# A helical minibinder against a gamma carbonic anhydrase family protein

The starting design is a 65-residue minibinder that rests its first and third helices against loops and strands of a gamma carbonic anhydrase family protein.

Target sequence: MAIEPFDNIEPTLGEGAFVADSADLIGRVTLGKQASIWYNATLRGDINEIIIGDYSNVQDNAVLHLSDDLPCVIGNHVTVGHSAIVHAATVEDGVLVGMGSIILDGSVIGENSIVGAGALVTGNTIVPPNSLVLGSPAKVVRTLTPEEQRAGRDLAEKYVAQSRKFLARDANPS

Starting binder: DEEDEEKLIALAERQLKYFGKDSEEAAKEVVEKLKEKYGAENIKSPDPKAVSELQKLVFKYAKSN

Computed backbone of the complex, before any changes:
């Protein structure tokens, strides 16, 4: 079963949400409208809650977890890339979390920012909106151009479209 | 000072949005609790620890209201 209760609390899926067959959603997980969770992703809302906003995607092998004091919050139109880890952090609207990156407890990634592939955002890091964040440990290296500021939202829209195709396939299996 | 506090209130209100609890009154209440717990002198030019405590208080407020 890809969707499991914990302490009698089940994940809540918003209208049109897609959850891949191999994804694991446990307990206090809320998915917004047309959010998508891809293959082998693990969202474990056992200690605290996980919020995934509207039109956001959590890609293959990503891991979201939290702490006693902090939830994991993913805003709207967010892309969480393949194998990324978001632990007890807030990722604001339109952010692109690069594949294989790690975002640690207490961090806030401001709107429309890009976290580079493989970046390590250490705990309690506050990234301003429209920032490019690179490295391990990660640093804000510059402000994004207006075109770059759309990257996360544009990719999230593509994933909404892709999730529609997977839902249609599942509804009409041959 | 007042500018630092205003920045924290704005941040708190923005974060409360994700829980559907955003209002200027709620944000001010959260920042007042931060000042009580962390110390008013320690929120000047907000440092990472003050922001981390703010996030915990935002979540606690949202859970209780």
């Amino acid at each position: 079963m890809a969707i499991e209760p914990f302490d009698n609390i089940e994940p809540t899926l918003g209208e049109g949400a897609f959850v891949a067959d191999s994804a694991d959603l446990i307990g206090r997980v809320t998915l917004g409208k047309q959010a998508s969770i891809w293959y082998n992703a693990t969202l474990r809302g056992d200690i605290n809650e996980i919020i995934i906003g509207d039109y956001s995607n959590v890609q293959d092998n990503a891991v979201l977890h939290l702490s006693d004091d902090l939830p994991c919050v993913i805003g709207n139109h967010v892309t969480v890339g393949h194998s990324a880890i978001v632990h007890a952090a807030t990722v604001e609207d339109g952010v692109l979390v690069g594949m294989g990156s790690i975002i640690l407890d207490g961090s806030v990634i401001g709107e429309n920012s890009i976290v580079g592939a493989g970046a390590l955002v250490t705990g309690n890091t506050i990234v301003p909106p429209n920032s490019l964040v690179l490295g391990s440990p990660a640093k804000v290296v510059r402000t994004l151009t207006p075109e770059e500021q759309r990257a996360g939202r544009d990719l999230a829209e593509k994933y909404v479209a892709q999730s529609r195709k997977f839902l249609a396939r599942d509804a009409n299996p041959s | 000072d007042e500018e630092d506090e205003e920045k924290l209130i704005a941040l708190a209100e923005r974060q409360l949005k994700y829980f559907g609890k955003d209002s200027e009154e709620a944000a001010k209440e959260v920042v007042e609790k931060l000042k009580e717990k962390y110390g008013a002198e320690n929120i000047k030019s907000p440092d990472p620890k003050a922001v981390s405590e703010l996030q915990k208080l935002v979540f606690k407020y949202a859970k209780s209201n």

Helix 1 faces the target's acidic Glu92 and Asp93 and the nonpolar surface around Ile51 and Val73. Helix 3 runs from the target's Asn124 and Ile126 toward its Asn48 and Glu49. Every structure and binding outcome here is computed, and none has been measured. Each step mutates the parent sequence, meaning the best design so far.

## Helix 3 and the flanking charges

Problem 1. How does S52T, in helix 3, affect binding?

Solution. It is predicted to be tolerated, and the parent sequence stays. Threonine keeps a hydroxyl and, like serine, hydrogen-bonds to the target's Asn124.

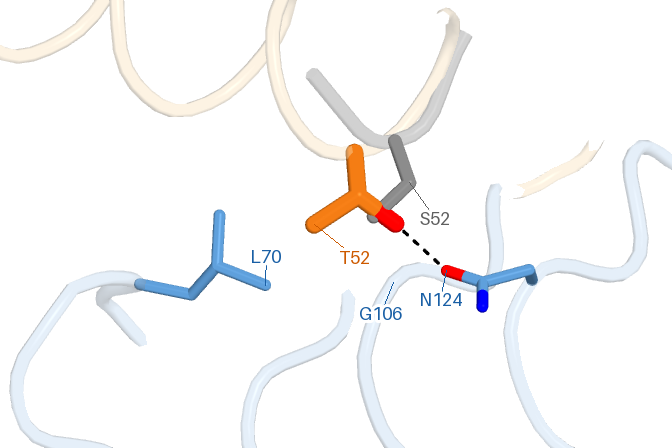
S52T is shown with the old side chain gray, the new one orange, and target residues Leu70, Gly106 and Asn124 blue. Only one of the repeated predictions is pictured each time, with dashes for its possible hydrogen bonds; the text follows the consensus of the predictions, so the two can differ.

Problem 2. What follows from K17Y in helix 1 together with K56L in helix 3?

Solution. Predicted binding is far weaker, and both are dropped. The lysines form salt bridges with the target's Asp93 and Asp69, respectively. The variant cannot be placed reliably, so its contacts offer no explanation, and neither mutation can be singled out.

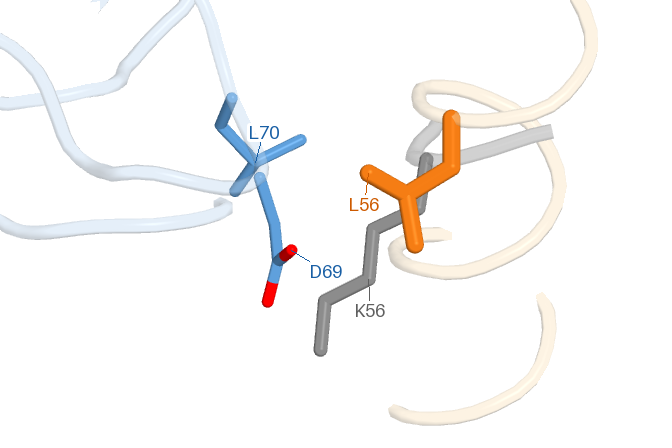
K56L is shown beside target Asp69 and Leu70.

Problem 3. What does K56Q do alone?

Solution. Predicted binding hardly changes, so Lys56 stays. Glutamine gives up the salt bridge but still lies against target Asp69 and Leu70, suggesting that the charge is dispensable.

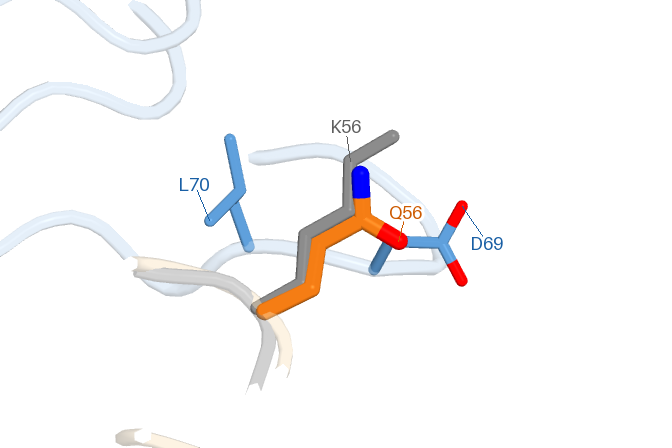
K56Q appears with target Asp69 and Leu70.

Problem 4. F59Y adds a hydroxyl to a ring on helix 3. What happens?

Solution. Predicted binding is stronger, and Tyr59 joins the parent sequence. The ring still meets target Asn48, Glu49 and Pro71, and now hydrogen-bonds to the first two. Satisfying these polar neighbors probably outweighs the fading contact between binder Pro48 and target Asn124.

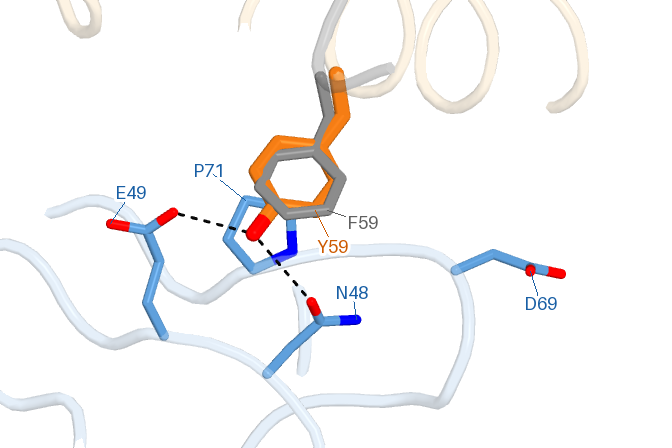
F59Y is drawn among target Asn48, Glu49, Asp69 and Pro71.

Problem 5. Does V51T, earlier in helix 3, make a difference?

Solution. By the model, binding is about equally likely, and the mutation is not kept. Threonine has valine's branched shape and preserves its contact with target Ile126.

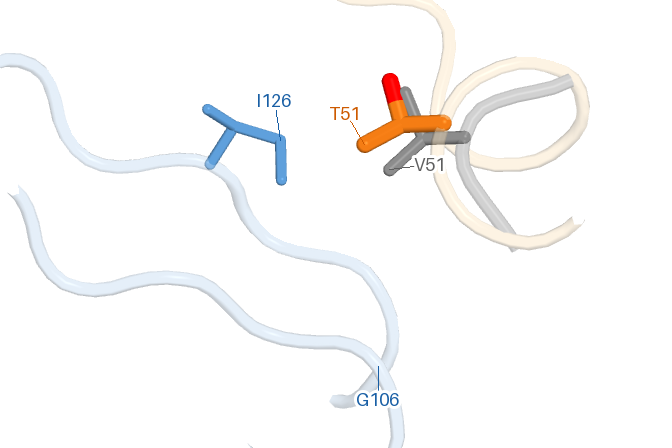
V51T is shown near target Gly106 and Ile126.

Problem 6. How do K56L and Y59Q fare together on helix 3?

Solution. The pair is predicted to be severely damaging and is discarded. Gln59 retains hydrogen bonds to target Asn48 and Glu49 but nestles only against Pro71. Leu56 touches target Asp69 without the salt bridge or the Leu70 contact, and binder Gln55 loses its bond to target Gly106. Hydrogen bonds may not replace the ring, though either mutation could be responsible.

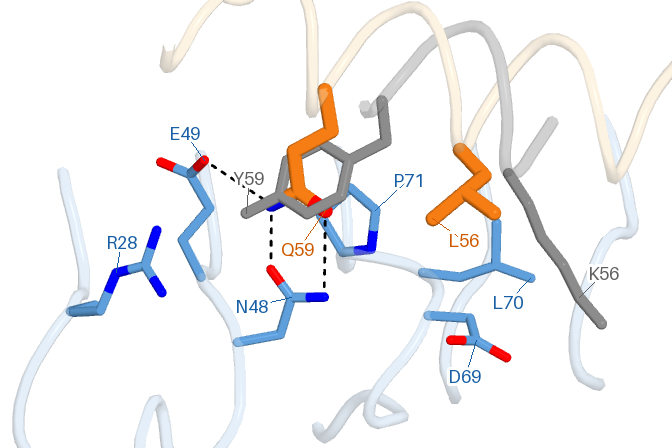
Y59Q and K56L appear with target Asn48, Glu49, Asp69, Leu70 and Pro71.

## Where both helices meet the target

Problem 7. What is the effect of Q15L in helix 1?

Solution. It is predicted to be advantageous, and Leu15 is carried forward. Glutamine only grazes target Thr90 and Val108, whereas leucine settles against both. Their methyl groups plausibly suit a nonpolar partner.

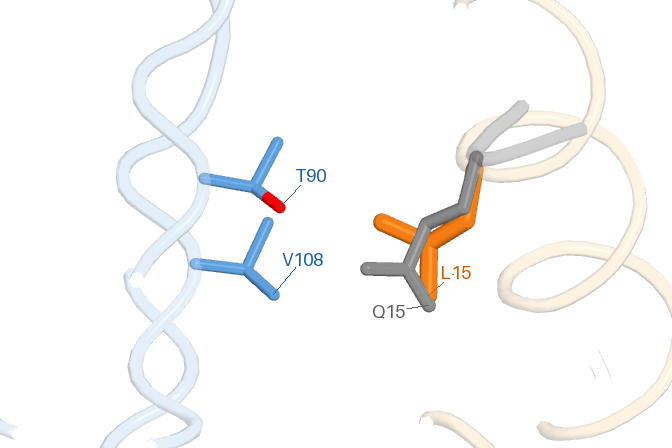
Q15L is shown beside target Thr90 and Val108.

Problem 8. What if Y18W in helix 1 accompanies Q55T in helix 3?

Solution. This variant is much less likely to bind, by the model, and is set aside. In the parent sequence, Tyr18 covers target Val73 and Gly75 and hydrogen-bonds to Asp93, while Gln55 bonds to the target backbone at Gly106. A bulkier ring or shorter reach might disrupt these, but the variant's placement is too uncertain to tell.

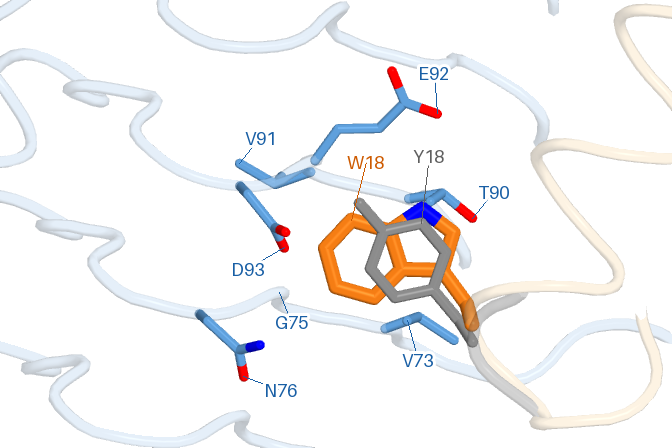
Y18W is laid onto the earlier design's pose, near target Val73, Gly75, Thr90, Glu92 and Asp93.

Problem 9. P48Q and Y59I lie toward opposite ends of helix 3. What results?

Solution. Predicted binding is weaker, so neither stays. Gln48 gains a hydrogen bond to the backbone of target Asn124, which proline only brushes. Ile59 keeps just the contact with target Pro71, and binder Lys63 loses a salt bridge to target Glu49. The losses around position 59 seem the likelier cause, although the mutations are not separated.

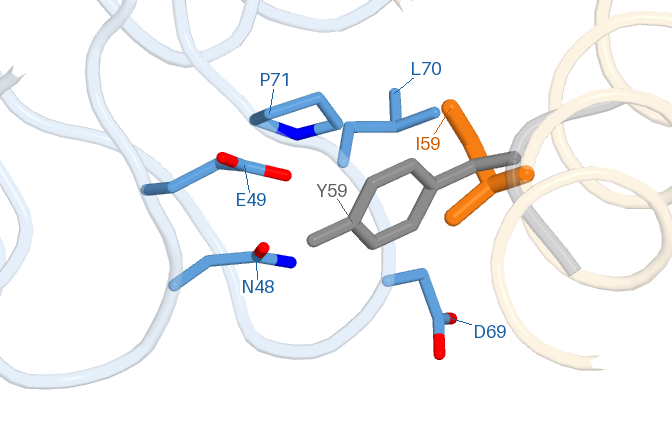
Y59I is drawn with target Asn48, Glu49 and Pro71.

## The face of helix 1

Problem 10. How does the aromatic substitution L15F compare?

Solution. It is predicted to be damaging, and leucine remains. Phenylalanine touches target Val108 but loses Thr90, perhaps because a flat ring fits this patch less well than a branched chain.

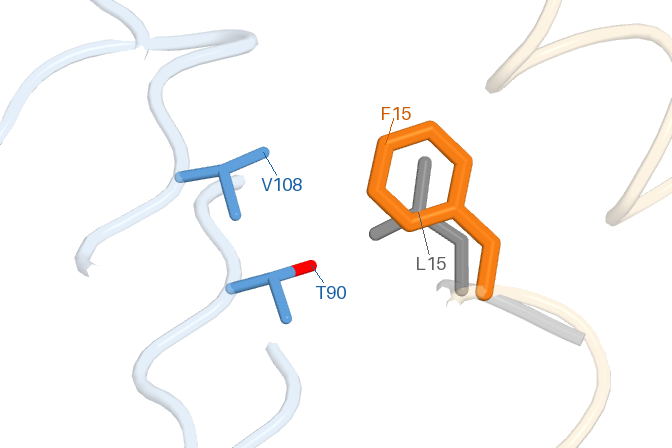
L15F appears beside target Thr90 and Val108.

Problem 11. What does F19R do?

Solution. The model makes binding less likely, and the parent sequence stands. Phenylalanine contacts target Ile51 and Pro71, but arginine keeps only Ile51. Binder Tyr59 and Lys63 also lose their polar bonds to target Glu49, so the long, charged side chain may unsettle that network.

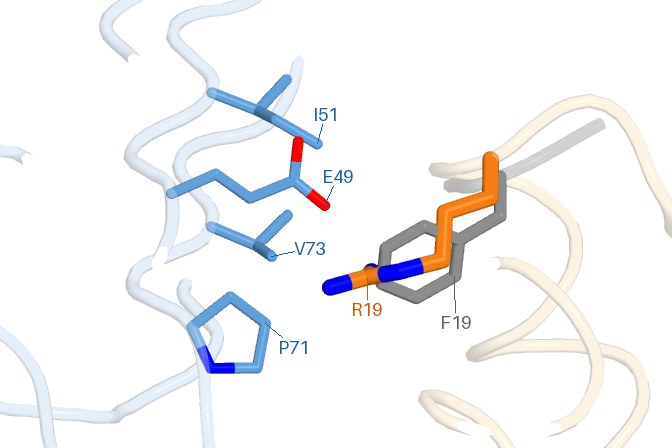
F19R is shown among target Glu49, Ile51, Pro71 and Val73.

Problem 12. What about R14I?

Solution. Predicted binding falls sharply, so Arg14 is retained. Arginine forms a salt bridge with target Glu92, which isoleucine scarcely reaches. This particular charge pair appears to matter greatly.

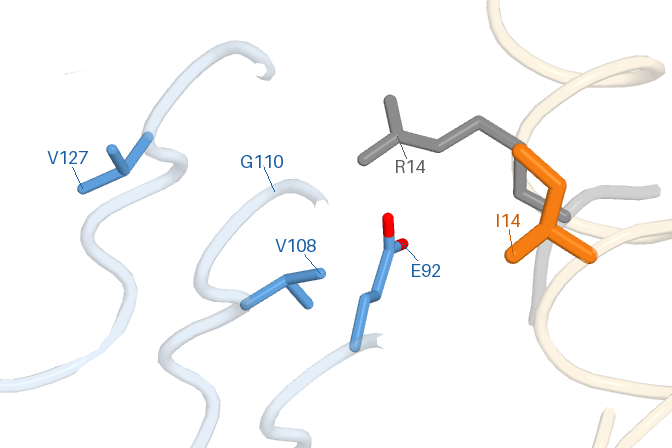
R14I is drawn near target Glu92, Val108 and Gly110.

Problem 13. F19V exchanges a ring for a small branched group. What follows?

Solution. The mutation is predicted to be tolerated, though it is not adopted. Valine loses target Pro71 and only skims Glu49 and Ile51. The salt bridges of binder Lys17 and Lys56 disappear too, as does Leu15's contact with target Val108. The contacts do not explain why this costs so little, but position 19 seems not to need a ring.

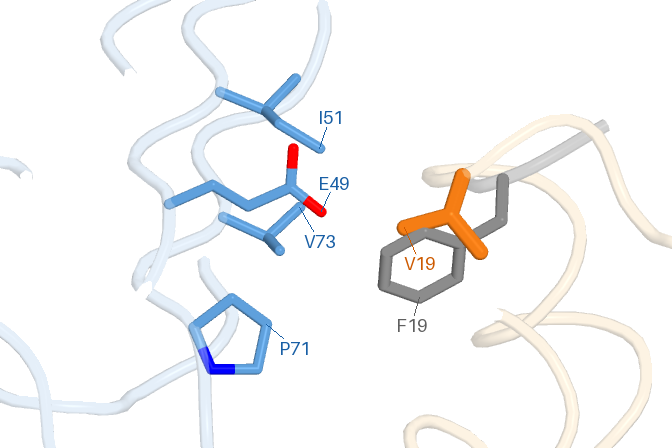
F19V appears with target Glu49, Ile51, Pro71 and Val73.

Problem 14. How does Y18K turn out?

Solution. Binding is predicted to be far weaker, and Tyr18 stays. Lysine still touches target Val73 and Glu92 but loses Gly75 and the hydrogen bonds to Asp93's side chain and backbone. Binder Lys17 and Phe19 also lose contacts. A positive charge apparently cannot replace tyrosine's geometry, even beside acidic residues.

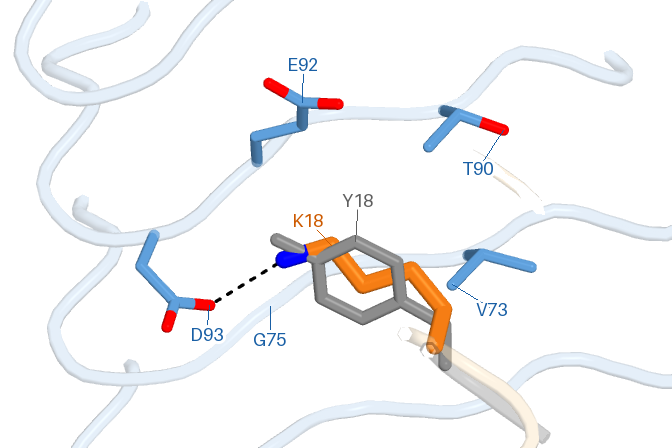
Y18K is shown with target Val73, Gly75, Thr90, Glu92 and Asp93.

## The rim and center of the interface

Problem 15. What happens when A10D in helix 1 is paired with V51T in helix 3?

Solution. Predicted binding is stronger, and both enter the parent sequence. Thr51 meets target Ile126 as valine does, and neither alanine nor aspartate at position 10 holds a steady target contact. V51T alone is neutral in an earlier background, which points toward A10D or the combination, but the contacts leave the gain unexplained.

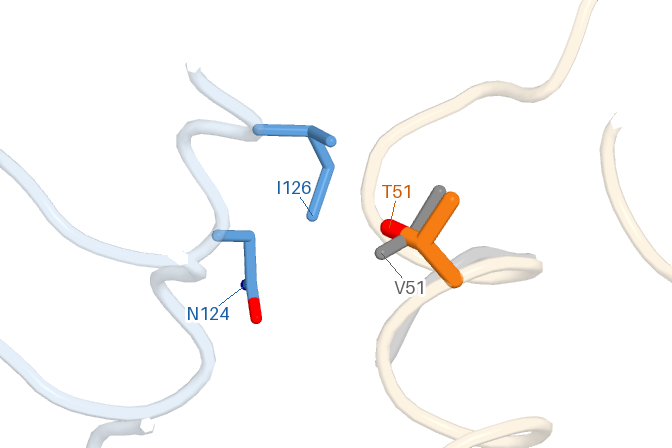
V51T is drawn beside target Asn124 and Ile126.

Problem 16. How do L15V in helix 1 and Y59D in helix 3 fare together?

Solution. They are predicted to be very damaging and are dropped. Val15 loses target Val108 and hardly reaches Thr90. Asp59 still hydrogen-bonds to target Asn48 but puts a negative charge beside Glu49. Poorer packing and repulsion may both contribute.

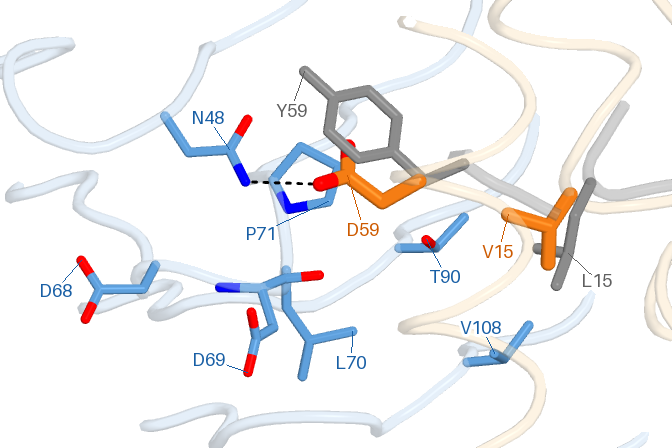
Y59D and L15V appear with target Asn48, Asp69, Pro71, Thr90 and Val108.

Problem 17. Y18H puts a different aromatic ring on helix 1. What is the outcome?

Solution. By the model, this variant is far less likely to bind, and the parent sequence is unchanged. Histidine keeps target Val73 and Glu92 but loses Gly75, Thr90 and the hydrogen bonds to Asp93. It is probably too short to stand in for tyrosine.

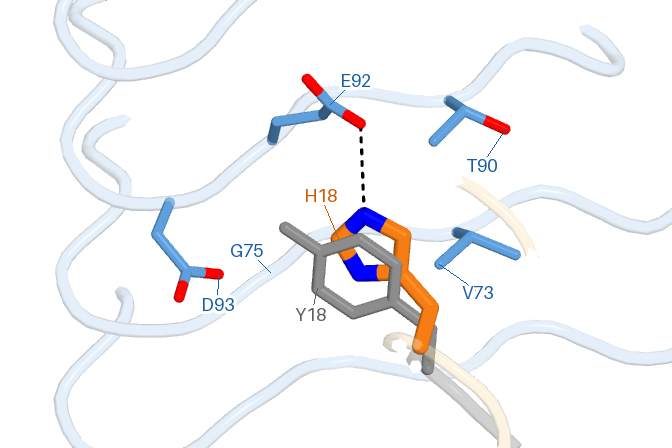
Y18H is shown among target Val73, Gly75, Thr90, Glu92 and Asp93.

## The whole interface

The best design comes from step 15 and carries A10D, Q15L, V51T and F59Y. Its predicted binding is far stronger than the starting design's, and its interface is modelled with confidence.

Final binder: DEEDEEKLIDLAERLLKYFGKDSEEAAKEVVEKLKEKYGAENIKSPDPKATSELQKLVYKYAKSN

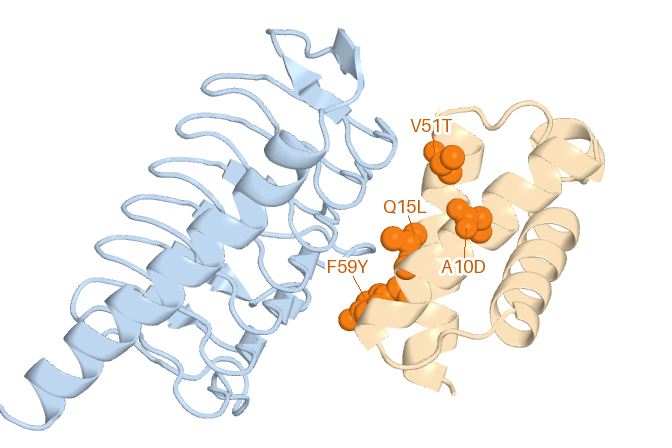
The final complex shows the target pale blue and the binder pale orange, with side chains that differ from the start as orange spheres.

On helix 1, the predictions favor arginine at 14 to pair with target Glu92, leucine at 15 against Thr90 and Val108, and tyrosine at 18 to cover Val73 while hydrogen-bonding to Asp93. Position 19 accepts nonpolar phenylalanine or valine. On helix 3, they favor tyrosine at 59, which offers both a ring and a hydroxyl to the target's Asn48, Glu49 and Pro71 patch. Binder positions 51, 52 and 56 tolerate modest polar substitutions, and Asp10 with Thr51 is favored for reasons that remain unclear.

The predictions argue against removing the binder's Arg14, replacing Tyr18, or placing phenylalanine at 15 or arginine at 19. They also disfavor losing the ring at 59, although that evidence comes only from paired mutations.